Changing a helical minibinder against a Chryseobacterium DUF1573 protein

The surface this binder covers is made mostly of loops, where prolines, isoleucine and leucine form a nonpolar patch with lysines and acidic residues around its rim. It belongs to a DUF1573 domain-containing protein from Chryseobacterium, and the binder is a helical miniprotein of 69 residues.

Target sequence: MKKLQITALLAVMAFSPFYAGVLPADNTSIVKTVADAIKWNSESIDVGKIPQGKPKIIRFEFTNTSSKPIIIENVAPSCGCTTADYTKDPILPGKKGFVEASYNAAAVGPFMKTVNVTTSDSKTPKTLSFKGVVAS

Starting binder: PSDEEHYAFLMLIWRHFRDPRDARRFLRLFTSDSADSREARREMLRILRRNFSRREFRELRREFRRLFQ

The predicted pose of the binder on its target:
Amino acid sequence: MKKLQITALLAVMAFSPFYAGVLPADNTSIVKTVADAIKWNSESIDVGKIPQGKPKIIRFEFTNTSSKPIIIENVAPSCGCTTADYTKDPILPGKKGFVEASYNAAAVGPFMKTVNVTTSDSKTPKTLSFKGVVAS
Amino acid sequence: PSDEEHYAFLMLIWRHFRDPRDARRFLRLFTSDSADSREARREMLRILRRNFSRREFRELRREFRRLFQ
Repeated sequence: MKKLQITALLAVMAFSPFYAGVLPADNTSIVKTVADAIKWNSESIDVGKIPQGKPKIIRFEFTNTSSKPIIIENVAPSCGCTTADYTKDPILPGKKGFVEASYNAAAVGPFMKTVNVTTSDSKTPKTLSFKGVVAS
Repeated sequence: PSDEEHYAFLMLIWRHFRDPRDARRFLRLFTSDSADSREARREMLRILRRNFSRREFRELRREFRRLFQ
């Protein structure tokens, strides 16, 4: 881990004082729960008005802004009305990954659903959401 | 060995794990703060052994040992 650790530190210092938030005793950013390791293009998507019974695909993309490979460990939709697909390969530093939700649009009316994403960089799941209105 | 060499090794083997859960466990060990510990390296080698043929494992073990001391 020696060379891997050294390279990661240099890369972080070169890009941002933001990443230099190492505290003297204990680093409150130890888990980087403020999404320092992952930057989502959007965590909430409004799909507007969609037709009943035609599955809607919602795509969430992110960039691995950390110095380590990241995998998506689990993706859990909030309801059975949603299935998910996601990047299976490691997302290397600087590379992009995705989570796609397929919403069945079976129930007419407004909806708001979530997808909980667990990634290897954090023990805390990220909650993604999508909303809209199903019209008949 | 550079970070690029470590990542190249990971990407070389990732698609060839017989068990996807083993691949994920391997990565967690690979990226952990204790990845260079004797215990972590032994577990990573055990995962490689059960996911690759005898000939493949022999070659991977050699490269793994070069990369992780």

At the start, Tyr7, Leu10, Met11 and Trp14 of the binder's first helix lie across target Pro69, Ile71, Pro90 and Leu92. Its second helix adds Arg24, Leu27, Arg28 and Thr31, and Asp33 in the following loop forms a salt bridge with target Lys68.

All structures and outcomes here are computed, with binding judged from how well each predicted complex scores at its interface. Each mutant is made from the best design so far, the reference, and compared with it. Changes always refer to binder residues.

The first mutant is M11F, in the first helix, where the methionine rests against target Pro90 and Leu92. It ranks worse, so the starting design remains the reference. No reliable placement on the target emerges, perhaps because a rigid ring cannot follow this surface as a flexible methionine does.

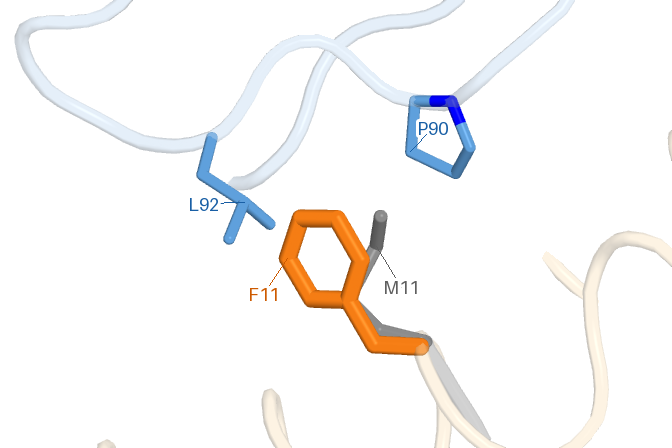
M11F beside target Pro90 and Leu92, overlaid on the reference pose, with the old side chain gray, the new one orange and target residues blue. These views use one predicted model apiece and draw its polar contacts as dashes; the text goes by what most predictions agree on, which may be fewer bonds.

H16Y replaces a first-helix histidine that has no lasting contact with the target. The ranking is about level, and the change is not kept. Although the binder moves somewhat, the tyrosine finds no partner either.

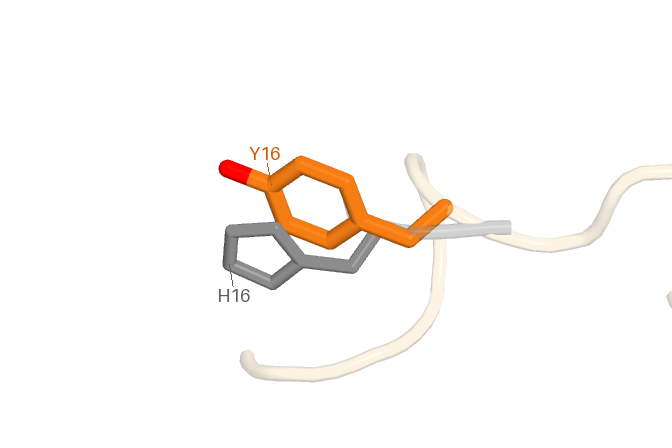
H16Y, with no target residue near enough to draw.

Next come D3E, R28Q, F30W and D36L together. Of the original residues only Arg28 engages the target, through a salt bridge to Glu73. This mutant ranks much like the reference, which stays. Gln28 hydrogen-bonds to Glu73 while the other new residues remain out of contact, suggesting that a neutral donor can stand in for the charge here.

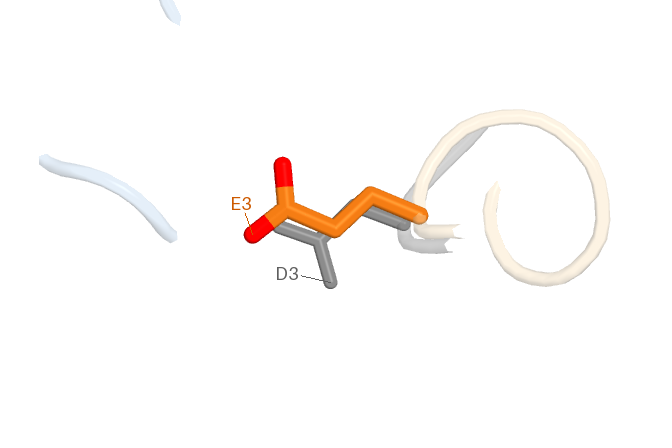
D3E in the mutant's pose, with no target residue within drawing range.

D3Y and W14Y alter the first helix. Asp3 is free of the target, whereas Trp14 lies against target Ile71, Asp89 and Pro90 and hydrogen-bonds to the backbone of Lys88. The pair ranks far worse, and the complex can no longer be modelled with confidence. Losing the tryptophan is a plausible cause, but Tyr3 cannot be ruled out.

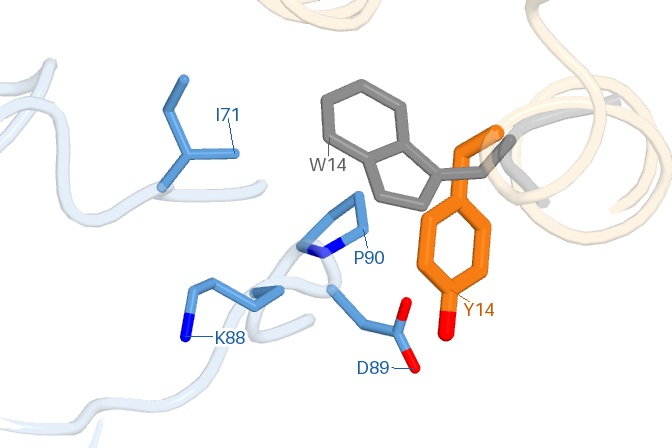
W14Y overlaid on the reference pose, among target Ile71, Lys88, Asp89 and Pro90.

W14F alone replaces that same indole, with its nonpolar contacts and its bond to the target's Lys88 backbone. The rank hardly changes, and Trp14 stays. Phenylalanine still covers target Ile71 and Pro90 but cannot donate a hydrogen bond. As the binder repositions, its Thr31 loses a backbone bond to target Lys68, while its Arg15 settles against target Lys88 and Asp89, which may compensate.

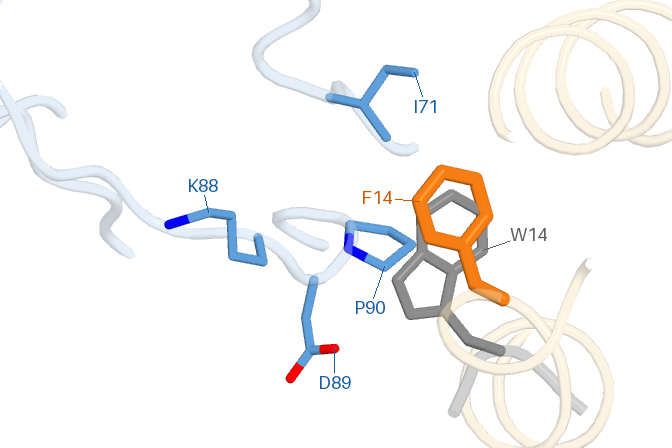
W14F with target Ile71, Lys88, Asp89 and Pro90.

L27G removes a second-helix side chain that sits against target Ile71 and Pro90. It ranks better and becomes the reference. Glycine only grazes Ile71, but the binder resettles: its Arg28 reaches target Ser120 and the Thr119 backbone, and its Leu12 meets Leu10 in the target's hydrophobic N-terminal stretch, while its Tyr7 leaves target Leu92. Since glycine offers little itself, the gain probably comes from the new arrangement.

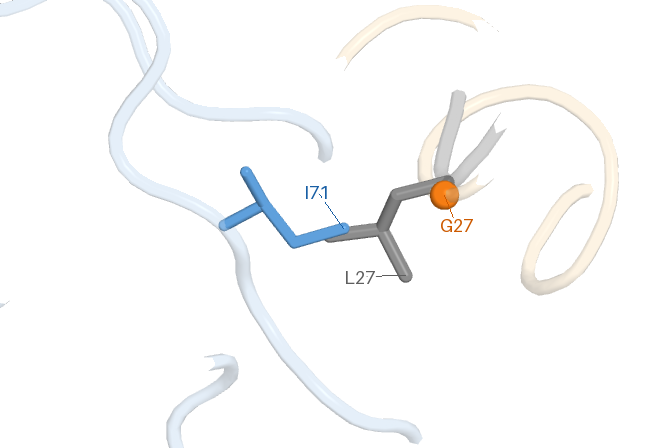
L27G near target Ile71, with the old binder overlaid on the new pose.

The next mutant combines L10V, L12T, R15A and G27Y. Binder Leu10 touches target Pro69 and Pro90, and binder Leu12 touches target Leu9, Leu10 and Met13. Arg15 now pairs with target Asp89, and Gly27 skims target Ile71. This set ranks far worse and yields no dependable complex. Trimming two leucines and removing a salt bridge could each hurt, and the tyrosine's effect cannot be separated from theirs.

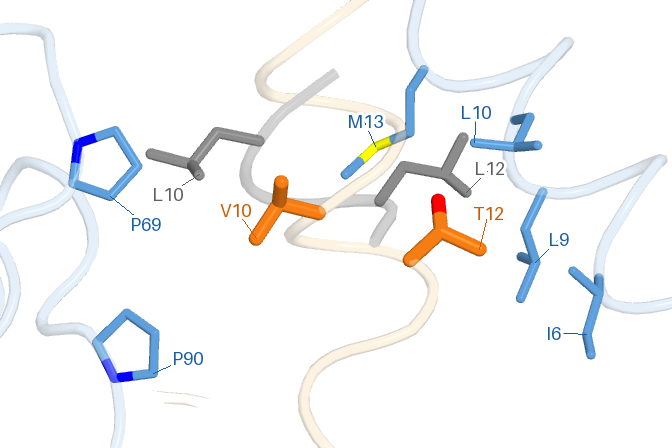
L12T and L10V with target Ile6, Leu9, Leu10, Met13, Pro69 and Pro90.

W14R, R28T, S32Q and R55H follow. Trp14 holds its place over target Ile71 and Pro90, and Arg28 pairs with target Glu73 and bonds to the Thr119 and Ser122 backbone. Ser32 brushes target Lys68, and Arg55, in the fourth helix, is near the like charge of target Lys3. The result ranks far worse, with the binder's position uncertain. Arginine seems ill suited to the nonpolar patch, and threonine is probably too short to replace Arg28.

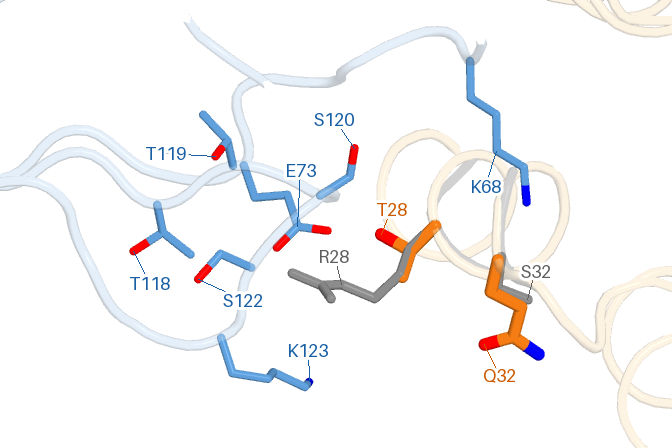
R28T and S32Q overlaid on the reference pose, near target Lys68, Glu73, Thr119, Ser120 and Ser122.

E4W, M11W, R28Q and E56W bring in three tryptophans and a glutamine. Glu4 lies against target Tyr19 and Leu23, Met11 against target Pro90 and Leu92, Arg28 against target Glu73 and Ser120, and Glu56 against target Ile6. Together they rank far worse, and no convincing binding mode is predicted. A ring at position 11 is suspect after M11F, though this mutant does not isolate it.

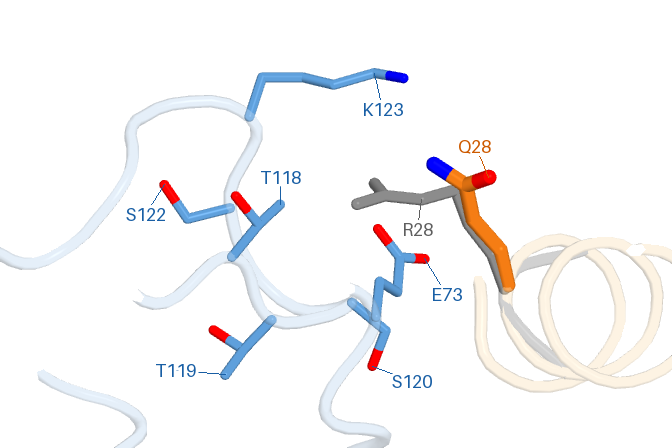
R28Q overlaid on the reference pose, near target Glu73, Thr119, Ser120 and Ser122.

F9V shrinks a first-helix residue that touches target Leu10. The mutant ranks worse and is dropped. Valine retains that contact, so the contacts alone do not explain the result; its smaller surface or weaker preference for helices may be responsible.

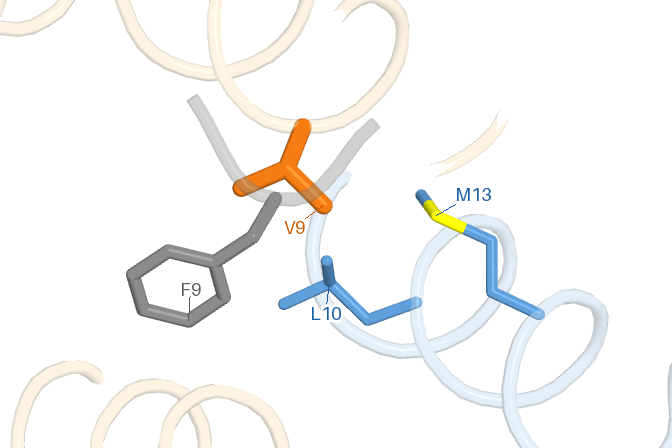
F9V beside target Leu10 and Met13.

In E4D, A8L, R15T and R28L, the old residues touch target Tyr19 and Leu23, Met13, Asp89, and the Glu73 region, respectively. The combination ranks far worse, without a trustworthy model of the complex. Both arginines lose their ability to pair with target acids, a plausible cost, though the other changes may contribute.

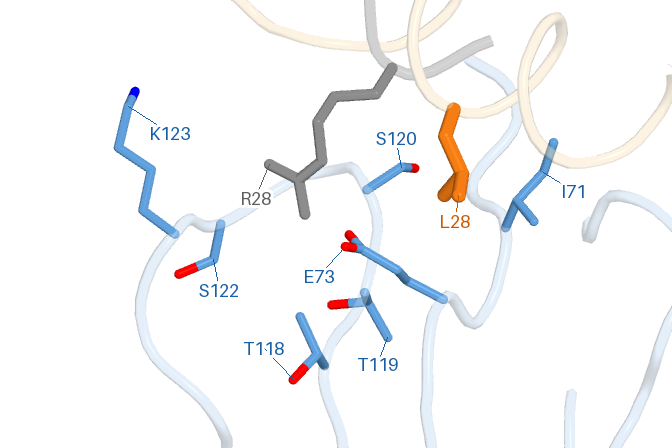
R28L near target Ile71, Glu73, Thr119, Ser120 and Ser122.

Another mutant carries A8E, F9M, W14Y and T31R. Ala8 and Phe9 touch target Met13 and Leu10, and Trp14 covers target Ile71 and Pro90. Thr31 leans on target Pro69 and makes a backbone hydrogen bond with Lys68. This one ranks far worse and cannot be placed reliably. Arg31 would put a positive charge near target Lys68, and Tyr14 again appears in a poor mutant, but neither is tested alone.

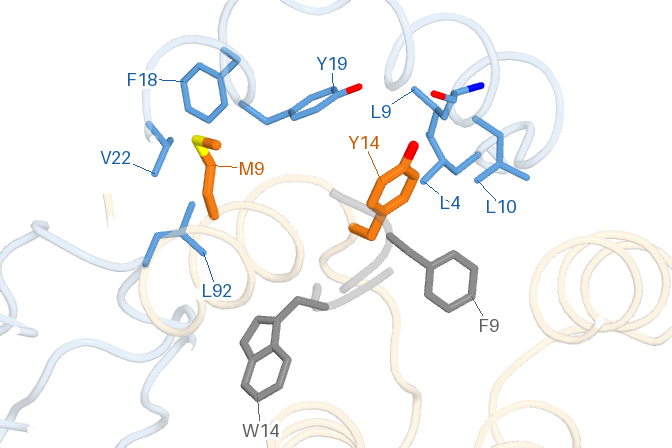
W14Y and F9M overlaid on the reference pose, with target Leu4, Leu9, Leu10, Phe18, Tyr19, Val22 and Leu92.

M11V and R55D change the methionine spanning target Pro90 and Leu92 and the arginine near target Lys3. The pair ranks worse, leaving L27G as the reference. Val11 reaches only Leu92, Asp55 finds no partner, and binder Leu60 loses target Ile6. Valine may simply be too short, although the charge reversal could also matter.

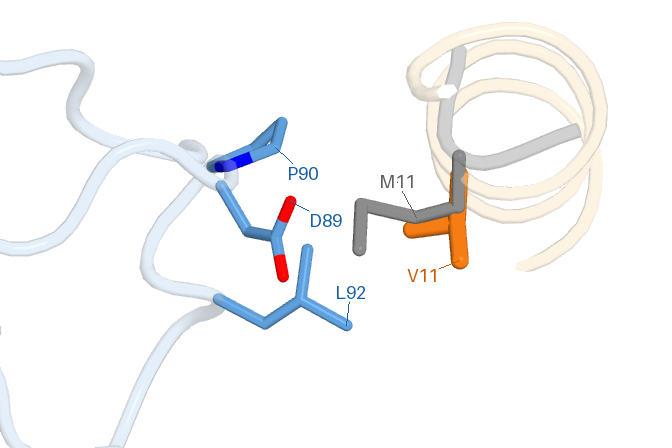
M11V with target Asp89, Pro90 and Leu92.

H16Y returns alongside G27F. In this reference His16 touches target Leu4, and Gly27 is just within reach of target Ile71. The mutant ranks better, and both changes go forward. Phe27 spreads over target Pro69, Ile70, Ile71 and Ser120, and Tyr16 meets target Ile6. With the binder reseated, its Tyr7 regains target Leu92, while Trp14 lets go of target Asp89 and Arg28 of target Thr119 and Ser120. The ring filling a largely nonpolar space is the likelier cause, since H16Y alone was neutral, albeit in the starting design.

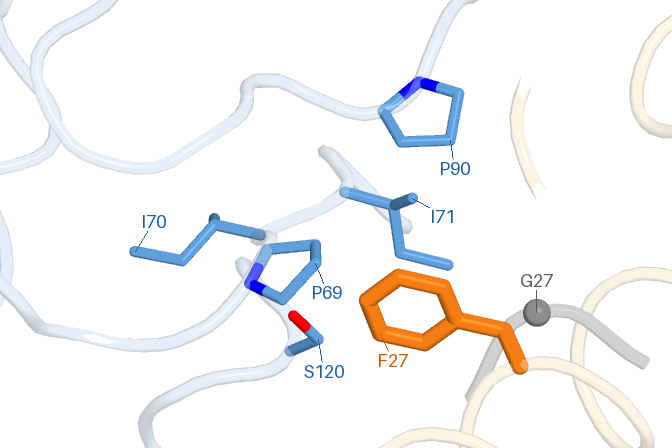
G27F among target Pro69, Ile70, Ile71, Pro90 and Ser120.

W14V and R55I come next. Trp14 still covers target Ile71 and Pro90 and bonds to the Lys88 backbone, while Arg55 only just meets target Thr7. They rank far worse, and the predicted docking becomes unreliable. Valine probably leaves bare a patch that either tryptophan or phenylalanine can cover, though Ile55 may share the blame.

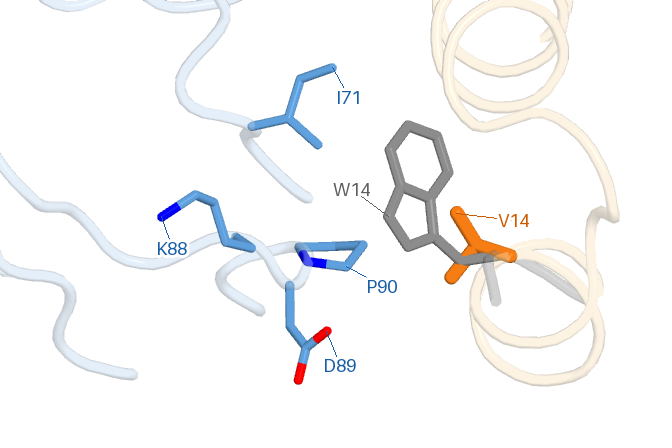
W14V with target Ile71, Lys88, Asp89 and Pro90.

F26Y, T31V, A40S and R55V span the second, third and fourth helices. Phe26 and Ala40 make no persistent target contact, Thr31 sits at target Lys68 and Pro69, and Arg55 grazes target Thr7. This mutant ranks better and takes over as the reference. Val31 keeps the backbone bond to Lys68 and the Pro69 contact, and the other new residues stay off the target. The binder moves, bringing its Met11 against target Asp89 and its Arg24 away from target Ile71. A methyl in place of threonine's hydroxyl may suit the proline, but no single change can claim the gain.

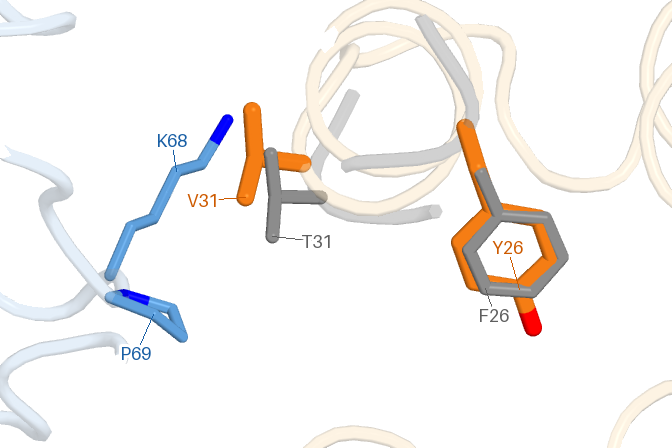
T31V and F26Y in the new pose, with target Lys68 and Pro69.

D3M, Y7D, R15H and F27I are tried together. Asp3 has no target partner, but Tyr7 bonds to the target's Ser67 backbone and rests on its Pro69, Leu92 and Pro93. Arg15 pairs with target Asp89, and Phe27 covers target Pro69 to Ile71. The mutant ranks far worse, with no credible docked structure. Removing two interface rings and weakening a salt bridge at once is probably too much.

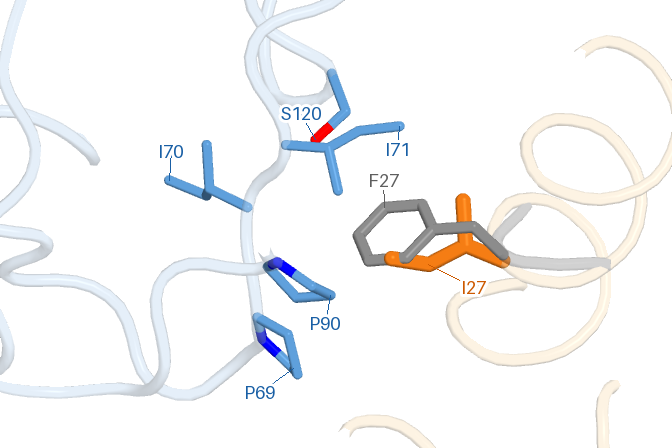
F27I overlaid on the reference pose, with target Pro69, Ile70, Ile71, Pro90 and Ser120.

L10I swaps the binder leucine lying against target Pro69 and Pro90 for its isomer. It ranks far worse and is not kept. Ile10 holds neither proline, the binder is displaced, and its Met11 loses target Asp89. Shape evidently matters here: isoleucine branches nearer the backbone and may not reach as leucine does.

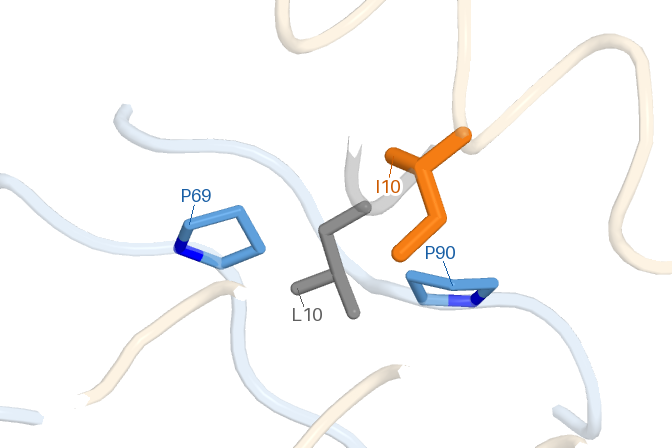
L10I with target Pro69 and Pro90.

The best design overall carries H16Y, F26Y, L27F (by way of glycine), T31V, A40S and R55V. It ranks far better than the start, and its interface is predicted with confidence.

Final binder: PSDEEHYAFLMLIWRYFRDPRDARRYFRLFVSDSADSRESRREMLRILRRNFSRVEFRELRREFRRLFQ

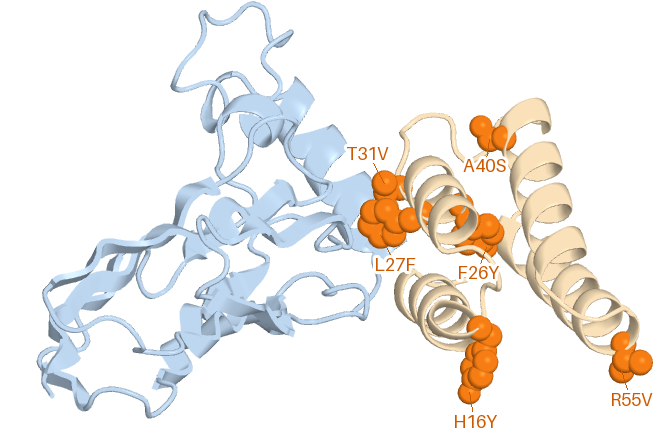
The final complex, with the target pale blue, the binder pale orange and side chains that differ from the start as orange spheres.

For this target, the predictions favor a closely fitted nonpolar face over its Pro69, Ile71, Pro90 and Leu92. On the binder, that means leucine at position 10, flexible methionine at 11, tryptophan at 14 (phenylalanine is tolerated in the starting design), and phenylalanine at 27. Tyr7 and Val31 complete the face and hydrogen-bond to target Ser67 and Lys68, though neither is tested alone. At the rim, binder Arg15 and Asp33 complement target Asp89 and Lys68. Contacts with the target's N-terminal stretch and Glu73 are not firm features of the final model.

The predictions argue most directly against isoleucine at binder position 10, phenylalanine at 11 and valine at 9. Less certainly, because the evidence comes from combined changes, they disfavor valine or tryptophan at 11, tyrosine, valine or arginine at 14, and loss of the positive charge at 15.